Researcher: The target is Golgi phosphoprotein 3 GPP34 from Propionibacteriaceae, possibly one domain of it: MGLGHRLELDQGDPCCWRTDGPDKRNRWACRFQEAAPAGANLAPVSLYPVLVAEKLLLLLTDTETGRVRGQFADRALAGALLMDLSFRGRIRVTEKGERSHRPNRVVVVNDAPTDDAVLDAALARLAGTERRMQSAVGRLAGQVRTPLRERLIAAGAAGDRAAKQDLLTTLRQVLLDGVRPDTDTAALIGALAALGRLPGILGERLSREQKRAVRQRASELRQQNWAADAAYRSIVATNAIIAGGA

The starting design is a nanobody: QVQLVESGGGLVQAGGSLRLSCAASRRNFYQYDFAWFRQAPGKEREFVAKIKAADGSTTYGDSVKGRFTISRDNAEYLVYLQMDSLKPEDTAVYYCAAGYVGDSGYRAEDYKYWGQGTQVTVSS

Here is the predicted structure of the unmutated complex.
């Protein structure tokens, strides 16, 4: 979307008047302009990625070539999808001392349909088992990219570029200017940290001190999120194998 | 393991307002529903308000509905209770509680983790 494209604050409801457009598969975001005056026509809805997993894929995608950059991107995308499910109250990690569960397992606590087919498919793949966190990452990694990439295609190259720049602006505000992140932004930073893509992805010339501060903040956010941490551990373990079996 | 620490209690005159804060452990904050309970001397803990992790939906006890507002700041790991139009009957120790998504309800036993409490006193 061009410069006239704005993300307005809205409830997470995917209610979108633009669903009647030529492609009803457009599922990124359904947003009404909340500041519209009384009696005004509804403003056009801006298309933005809704899921942390969609935001992550967009940041990792070269909008000119469509290529997804980064070894282990699928593991980080799976972690992001687990975050999306967790934020919606669909899964949680069990704790020591629970009578009904082994500790440190990902469990589905609400399997009712979501508004999102990607989330529904992920729930189905996790249902009926109690997986360790890294196993849950692995369970989702093999099937996460294709449906998310189809959403980028639906948004179009200009829309993808605009949304990506908005995300990068937000990341810079949080990591460089001290702005407090919202829930999705904190999760996104944790996933990027798991991939080792910070501070590089910010596209800013930074001092050594700034780079260290960014890495530290990102590491803190990753460590506070079980799914980002699980993705990180999966990536680190695979890197050790590739590097010669350390 | 979630640790909860309440603050913001104090003495306030009837009709006044007070905002309670509950600082929660950062680890996995997003997987908990949060509630406020209160306990007046000699009484059982009473459900005050609940906010769900999933959609941020809120539920209130009948005695506080319309006067109290629960909210959560997931980025800062904080839960708030805004208390307006306070009455002497609101005098109690207020507790922040956390329960697993899917297991939490309106009873104290539905909640796994509890703070130490903060005193709210409403004078006539």
């Amino acid at each position: 979307m061009g410069l006239g494209h704005r993300l307005e604050l809205d409830q997470g409801d995917p209610c979108c008047w633009r669903t009647d457009g030529p492609d009803k598969r457009n599922r990124w975001a359904c947003r009404f302009q909340e500041a519209a005056p009384a009696g005004a026509n509804l403003a056009p809805v801006s298309l933005y990625p809704v899921l942390v997993a969609e935001k992550l894929l967009l940041l990792l995608t070269d909008t000119e070539t469509g290529r997804v950059r980064g070894q282990f991107a699928d593991r980080a995308l799976a972690g992001a999808l687990l975050m999306d499910l967790s934020f919606r109250g669909r899964i949680r990690v069990t704790e020591k001392g629970e009578r009904s569960h082994r500790p440190n397992r990902v469990v589905v606590v609400n399997d009712a349909p979501t508004d999102d087919a990607v989330l529904d498919a992920a729930l189905a793949r996790l249902a009926g088992t109690e997986r360790r966190m890294q196993s849950a990452v692995g369970r989702l990694a093999g099937q996460v990219r294709t449906p998310l990439r189809e959403r980028l295609i639906a948004a179009g190259a200009a829309g993808d570029r605009a949304a990506k720049q908005d995300l990068l602006t937000t990341l810079r505000q949080v990591l460089l200017d001290g702005v407090r992140p919202d829930t999705d932004t904190a999760a996104l930073i944790g996933a990027l940290a798991a991939l080792g893509r910070l501070p590089g992805i910010l596209g800013e010339r930074l001092s050594r001190e700034q780079k260290r501060a960014v890495r530290q903040r990102a590491s803190e956010l990753r460590q506070q999120n079980w799914a980002a941490d699980a993705a990180y551990r999966s990536i680190v373990a695979t890197n050790a194998i590739i590097a010669g079996g350390a | 393991q979630v640790q909860l620490v309440e603050s913001g209690g104090g003495l306030v005159q009837a009709g006044g307002s007070l905002r309670l804060s509950c600082a929660a452990s950062r680890r996995n904050f997003y997987q908990y529903d949060f509630a406020w309970f209160r306990q007046a001397p000699g009484k059982e803990r009473e459900f005050v308000a609940k906010i769900k992790a999933a959609d941020g939906s809120t539920t209130y006890g009948d005695s506080v509905k319309g006067r109290f507002t629960i909210s959560r700041d997931n980025a800062e790991y904080l839960v708030y209770l805004q208390m307006d139009s306070l009455k002497p009957e609101d005098t109690a120790v207020y507790y922040c509680a956390a329960g697993y998504v899917g297991d939490s309800g309106y009873r104290a036993e539905d909640y796994k983790y509890w703070g130490q409490g903060t005193q709210v006193t409403v004078s006539s």

How does it sit on the target?

Modeller: In CDR1, binder Y30 rests against target F87 and T183, Q31 meets target R92 and V93, and R26 to N28 reach target Q224 and W226. In CDR3, Y100 lies against target R92, E95 and E98, and V101 touches target G89. Binder Y32, Y100 and Y113 hydrogen-bond to target E95, while framework D73 forms a salt bridge with target R180. Numbering is sequential along each chain and follows no antibody scheme. All the structures and outcomes here are computed predictions, not measurements.

Researcher: What does Y30D+V101L do to the nanobody? It alters the contacts with target F87, T183 and G89.

Modeller: It is a large predicted loss, with no reliable placement on the target. A carboxylate may suit target F87 poorly, or leucine may be too bulky, but this variant cannot separate the two effects.

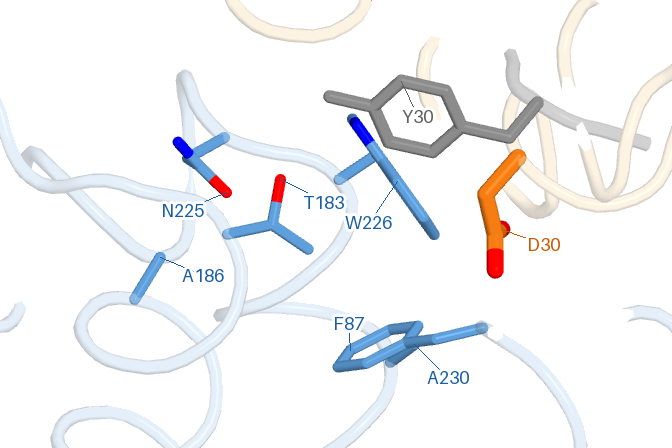
Y30D near target F87, T183 and W226, with the old side chain gray, the new one orange and target residues blue. The close-ups each come from a single predicted structure, whose polar contacts are dashed; the discussion ignores those that don't recur across predictions.

Researcher: And Y30F alone, which keeps a ring at the position facing target F87 and T183?

Modeller: That is a poorer predicted binder than the starting design, and its pose is uncertain. Only a hydroxyl is removed, and the original contacts do not explain why it matters.

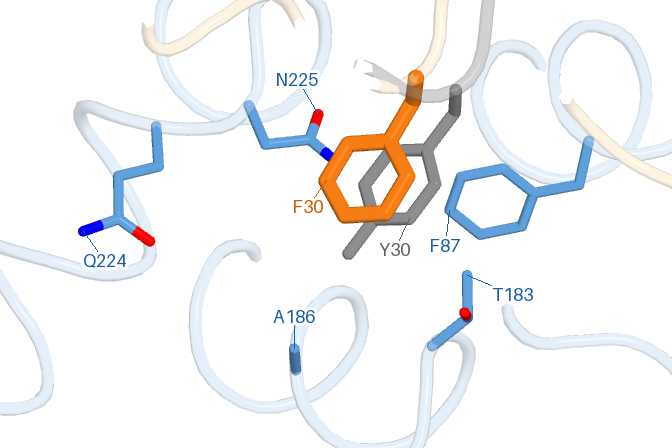
Y30F beside target F87, T183 and N225.

Researcher: What about Y30F+Y100F? Binder Y100 lies along target R92, E95 and E98, hydrogen-bonding to E95.

Modeller: The pair is predicted to be helpful and becomes the parent, the design that further substitutions build on. F30 contacts target S86, F87, N225 and W226, while F100 keeps its neighbours without the hydrogen bond. Since Y30F alone is unfavorable, Y100F makes the difference in this background. The ring's packing against those long, charged side chains probably matters more than its hydroxyl.

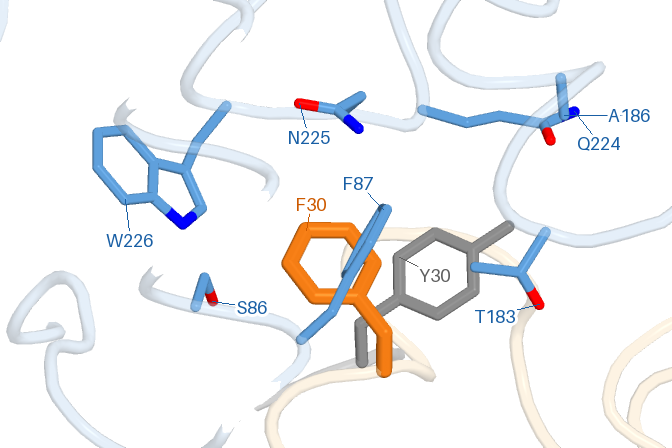
Y30F, within Y30F+Y100F, with target S86, F87, N225 and W226.

Researcher: In CDR2, A53 only grazes target F87. How does A53T fare?

Modeller: It gives a predicted gain and joins the parent. T53 makes only light contact with target S86, F87 and G89. Elsewhere, binder Q1 gains a backbone hydrogen bond to target E95, and V101 moves from target G89 to R92. Binder N28 and A54 lose their packing against target W226 and R88, respectively. The benefit may come from this resettling more than from the threonine's own contacts.

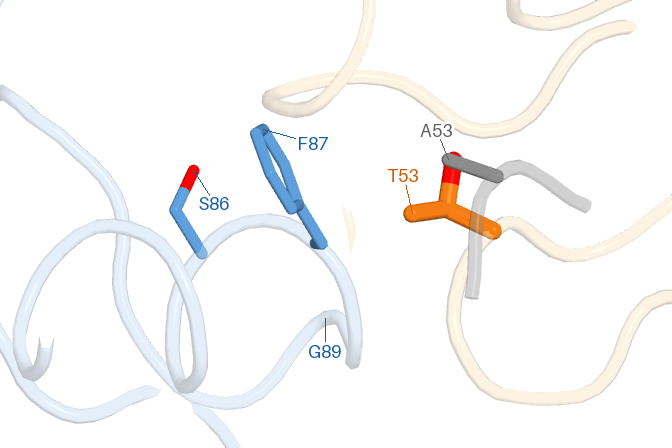
A53T next to target S86, F87 and G89.

Researcher: Y32 in CDR1 hydrogen-bonds to target E95. What happens with Y32N?

Modeller: It is predicted to be very harmful, and no dependable pose emerges. Asparagine can donate a hydrogen bond, but it is probably too short to reach the glutamate as tyrosine does.

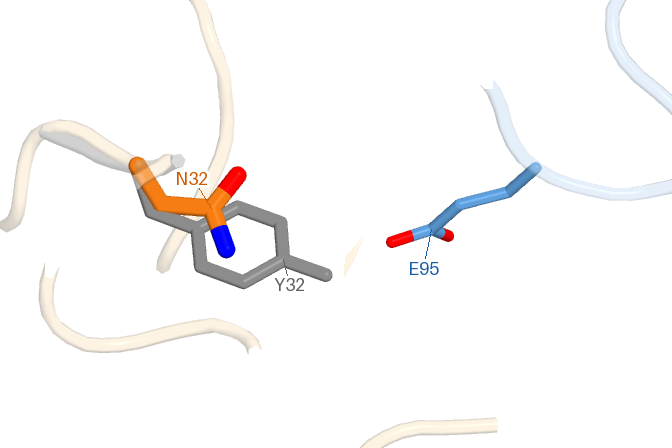
Y32N and target E95, with the variant laid onto the parent's pose.

Researcher: And F100K, replacing the CDR3 ring that lies against target R92, E95 and E98?

Modeller: This variant is a much poorer predicted binder, with no settled placement. Lysine could in principle pair with the glutamates, but it lacks a flat packing face and may be repelled by target R92.

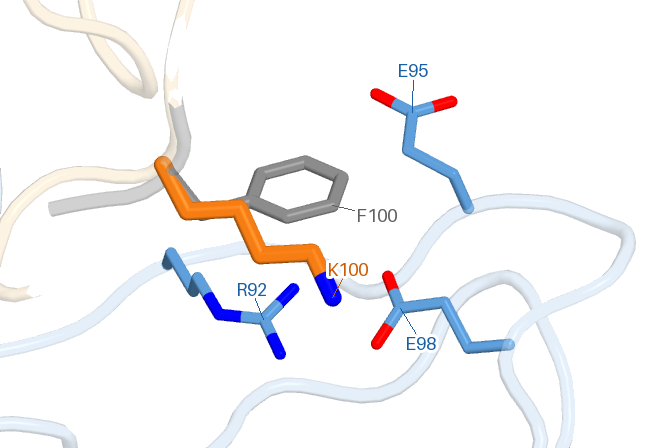
F100K among target R92, E95 and E98.

Researcher: Q31 in CDR1 touches target R92 and V93 and hydrogen-bonds to the V93 backbone. What does Q31Y do?

Modeller: It brings a large predicted loss and leaves the pose unresolved. A bulky ring probably cannot fit where the amide reaches the target backbone.

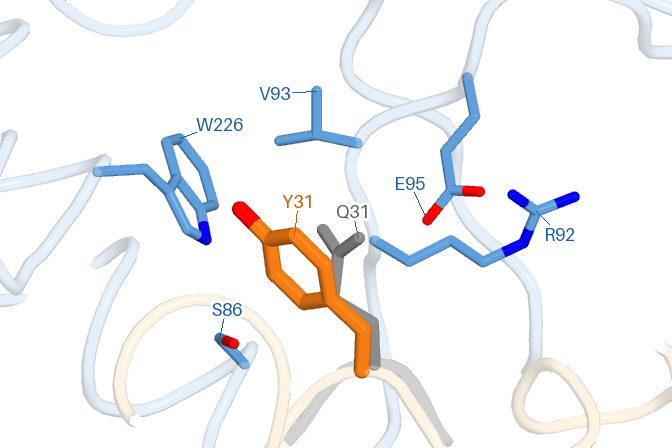
Q31Y laid onto the parent's pose, near target R92, V93 and E95.

Researcher: V101 in CDR3 now leans on target R92. What about V101P?

Modeller: Proline is predicted to be very harmful. It still touches target R92, but the nanobody shifts. Despite new contacts, including one between binder F30 and target G89, F30 leaves target T183, and binder Q1 and R27 lose their hydrogen bonds to target E95 and Q223. Proline's constrained backbone may reshape the loop.

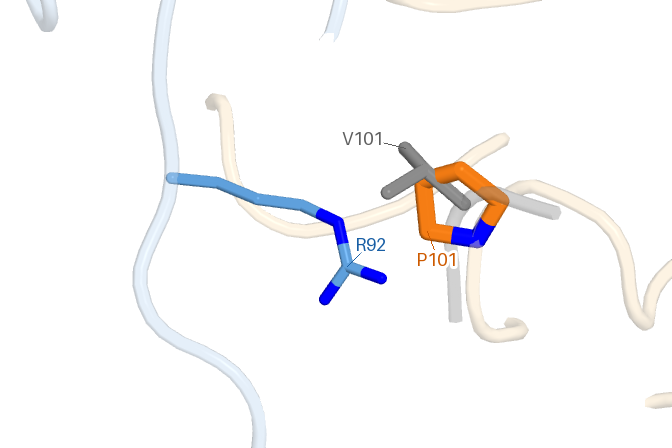
V101P and target R92, with the parent laid onto the variant's pose.

Researcher: How does F100W fare, with a larger ring at the site facing target R92, E95 and E98?

Modeller: It is predicted to be harmless but no better, so the parent keeps F100. Tryptophan retains those contacts and hydrogen-bonds to target E95. Binder V101 shifts its packing to target G89 and gains a backbone hydrogen bond to target R92. An aromatic face seems to be the main need at position 100, and extra hydrogen bonds bring no evident advantage.

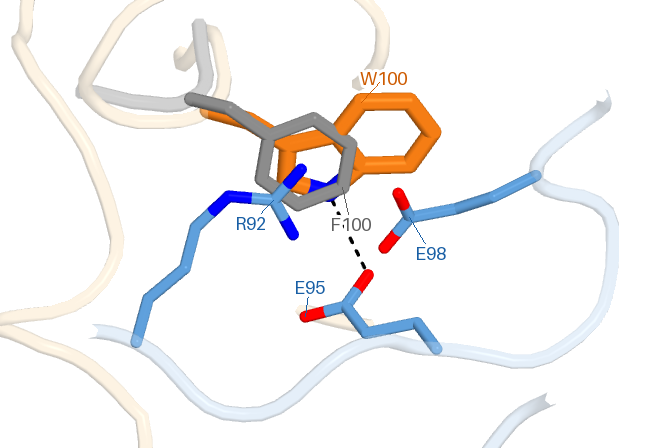
F100W with target R92, E95 and E98.

Researcher: And V101A, trimming the side chain that meets target R92?

Modeller: That is a poorer predicted binder. The pose moves, leaving A101 just brushing target S86, F87 and G89. Binder F30, T53 and A54 find new contacts, but Q1 and R27 lose their hydrogen bonds to target E95 and Q223, and Q31 no longer packs against target V93. Valine's bulk may help hold the parent's orientation.

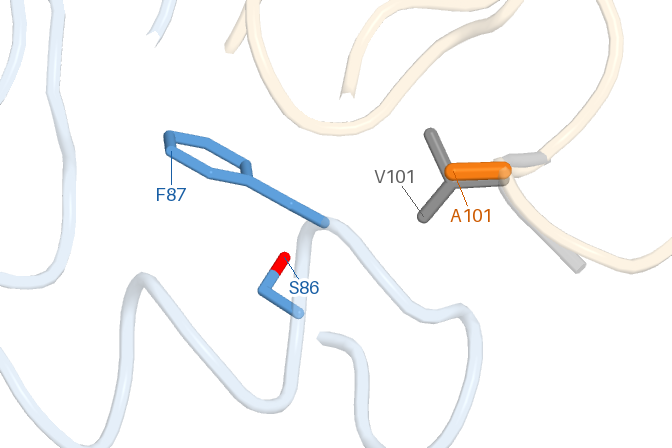
V101A near target S86 and F87, with the parent laid onto the variant's pose.

Researcher: What about Q31N? The glutamine touches target R92 and V93 and bonds to the V93 backbone.

Modeller: It is a better predicted binder and becomes the parent. N31 keeps the hydrogen bond and the contact with target R92, though it gives up packing against V93. Binder Y32 now also packs against target E95. The shorter amide may make the same bond with less flexibility while letting its neighbour settle closer.

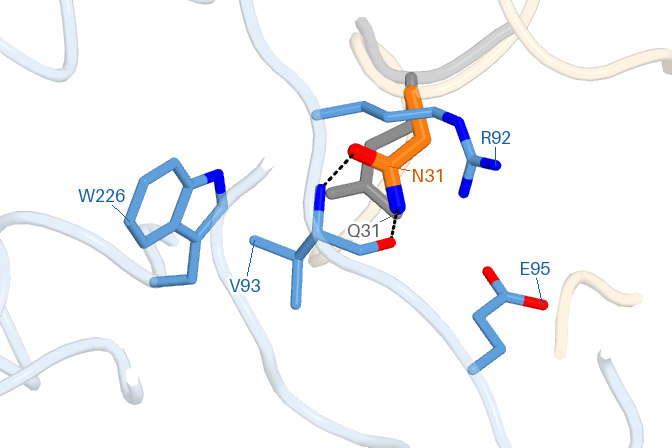
Q31N beside target R92, V93 and E95.

Researcher: Binder F30 sits against target F87 and T183 in this parent. What does F30D do?

Modeller: The predicted loss is large, and the nanobody has no convincing placement. This time aspartate is the only change, which suggests that this largely nonpolar contact suits a ring far better than a small, charged group.

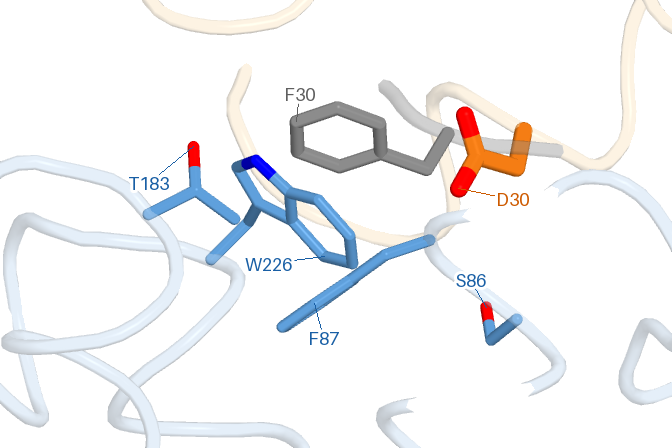
F30D with target S86, F87, T183 and W226.

Researcher: K112 in CDR3 skims target K96, G97 and E98. And K112L?

Modeller: It is predicted to be harmless, without a gain, and is not kept. Leucine makes no consistent target contact, so this position probably contributes little.

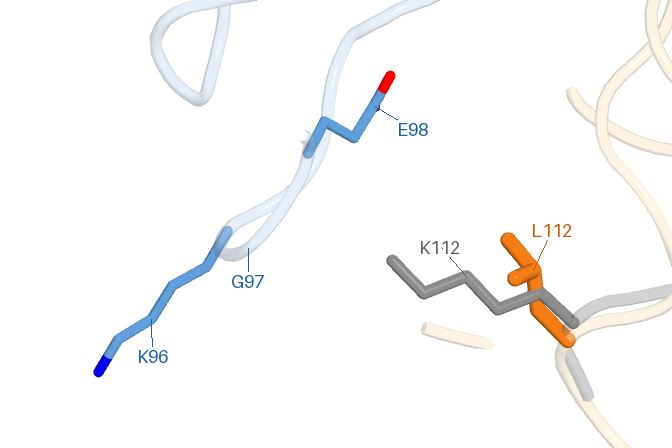
K112L near target K96, G97 and E98.

Researcher: What happens with V101Y? The valine currently touches target R92 and V109.

Modeller: It is a far poorer predicted binder, lacking a clear pose. Tyrosine is probably too large. Taken with alanine and proline, this suggests a site sensitive to both size and shape.

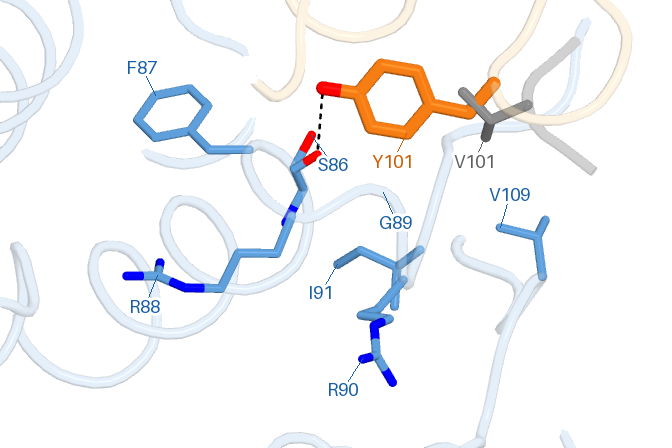
V101Y with target F87, G89, I91 and V109.

Researcher: N28 in CDR1 now has only glancing contact with target E95 and W226. What about N28S?

Modeller: The prediction is essentially unchanged, and the parent keeps N28. Serine has no stable target contact, and binder Q1 loses its hydrogen bond to target E95, so neither interaction appears essential.

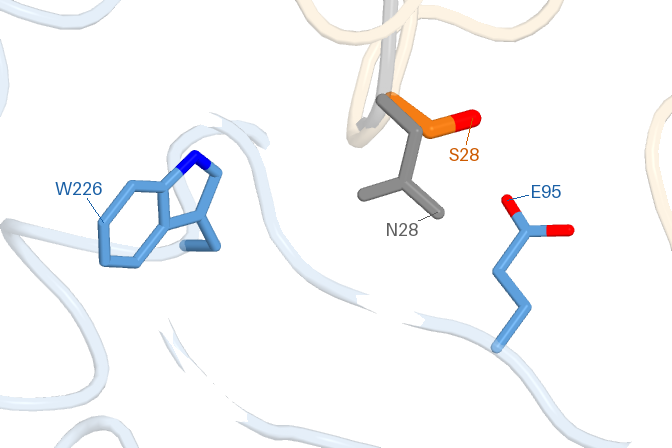
N28S near target E95 and W226.

Researcher: Which design is best overall?

Modeller: The one carrying Y30F+Q31N+A53T+Y100F, a far better predicted binder than the start, with a confidently modelled interface: QVQLVESGGGLVQAGGSLRLSCAASRRNFFNYDFAWFRQAPGKEREFVAKIKTADGSTTYGDSVKGRFTISRDNAEYLVYLQMDSLKPEDTAVYYCAAGFVGDSGYRAEDYKYWGQGTQVTVSS

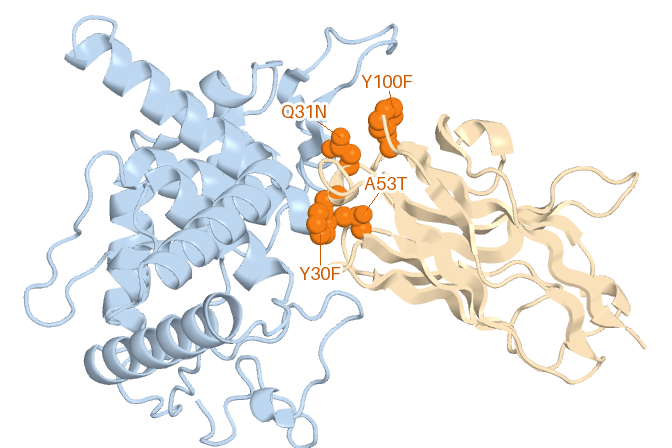
The final complex, with the target pale blue, the binder pale orange and the side chains of Y30F+Q31N+A53T+Y100F as orange spheres.

Researcher: So what does this target want from a binder?

Modeller: The predictions favor aromatic rings at binder position 30, against target F87 and T183, and at 100, against target R92, E95 and E98. Phenylalanine at 30 is favored only in combination with Y100F, and tryptophan serves about as well as phenylalanine at 100. They also favor a short amide at 31 for the target V93 backbone, tyrosine at 32 to reach target E95, valine at 101 against target R92 and V109, and threonine at 53, perhaps indirectly.

The modelled interface also includes binder Y113 on target E95, and salt bridges from binder R27 to target D229 and from binder D73 and E76 to target R180, though no variant probes these. Binder positions 28 and 112 look tolerant. The predictions argue against aspartate at 30, lysine at 100, a short side chain at 32, bulky rings at 31 or 101, and alanine or proline at 101.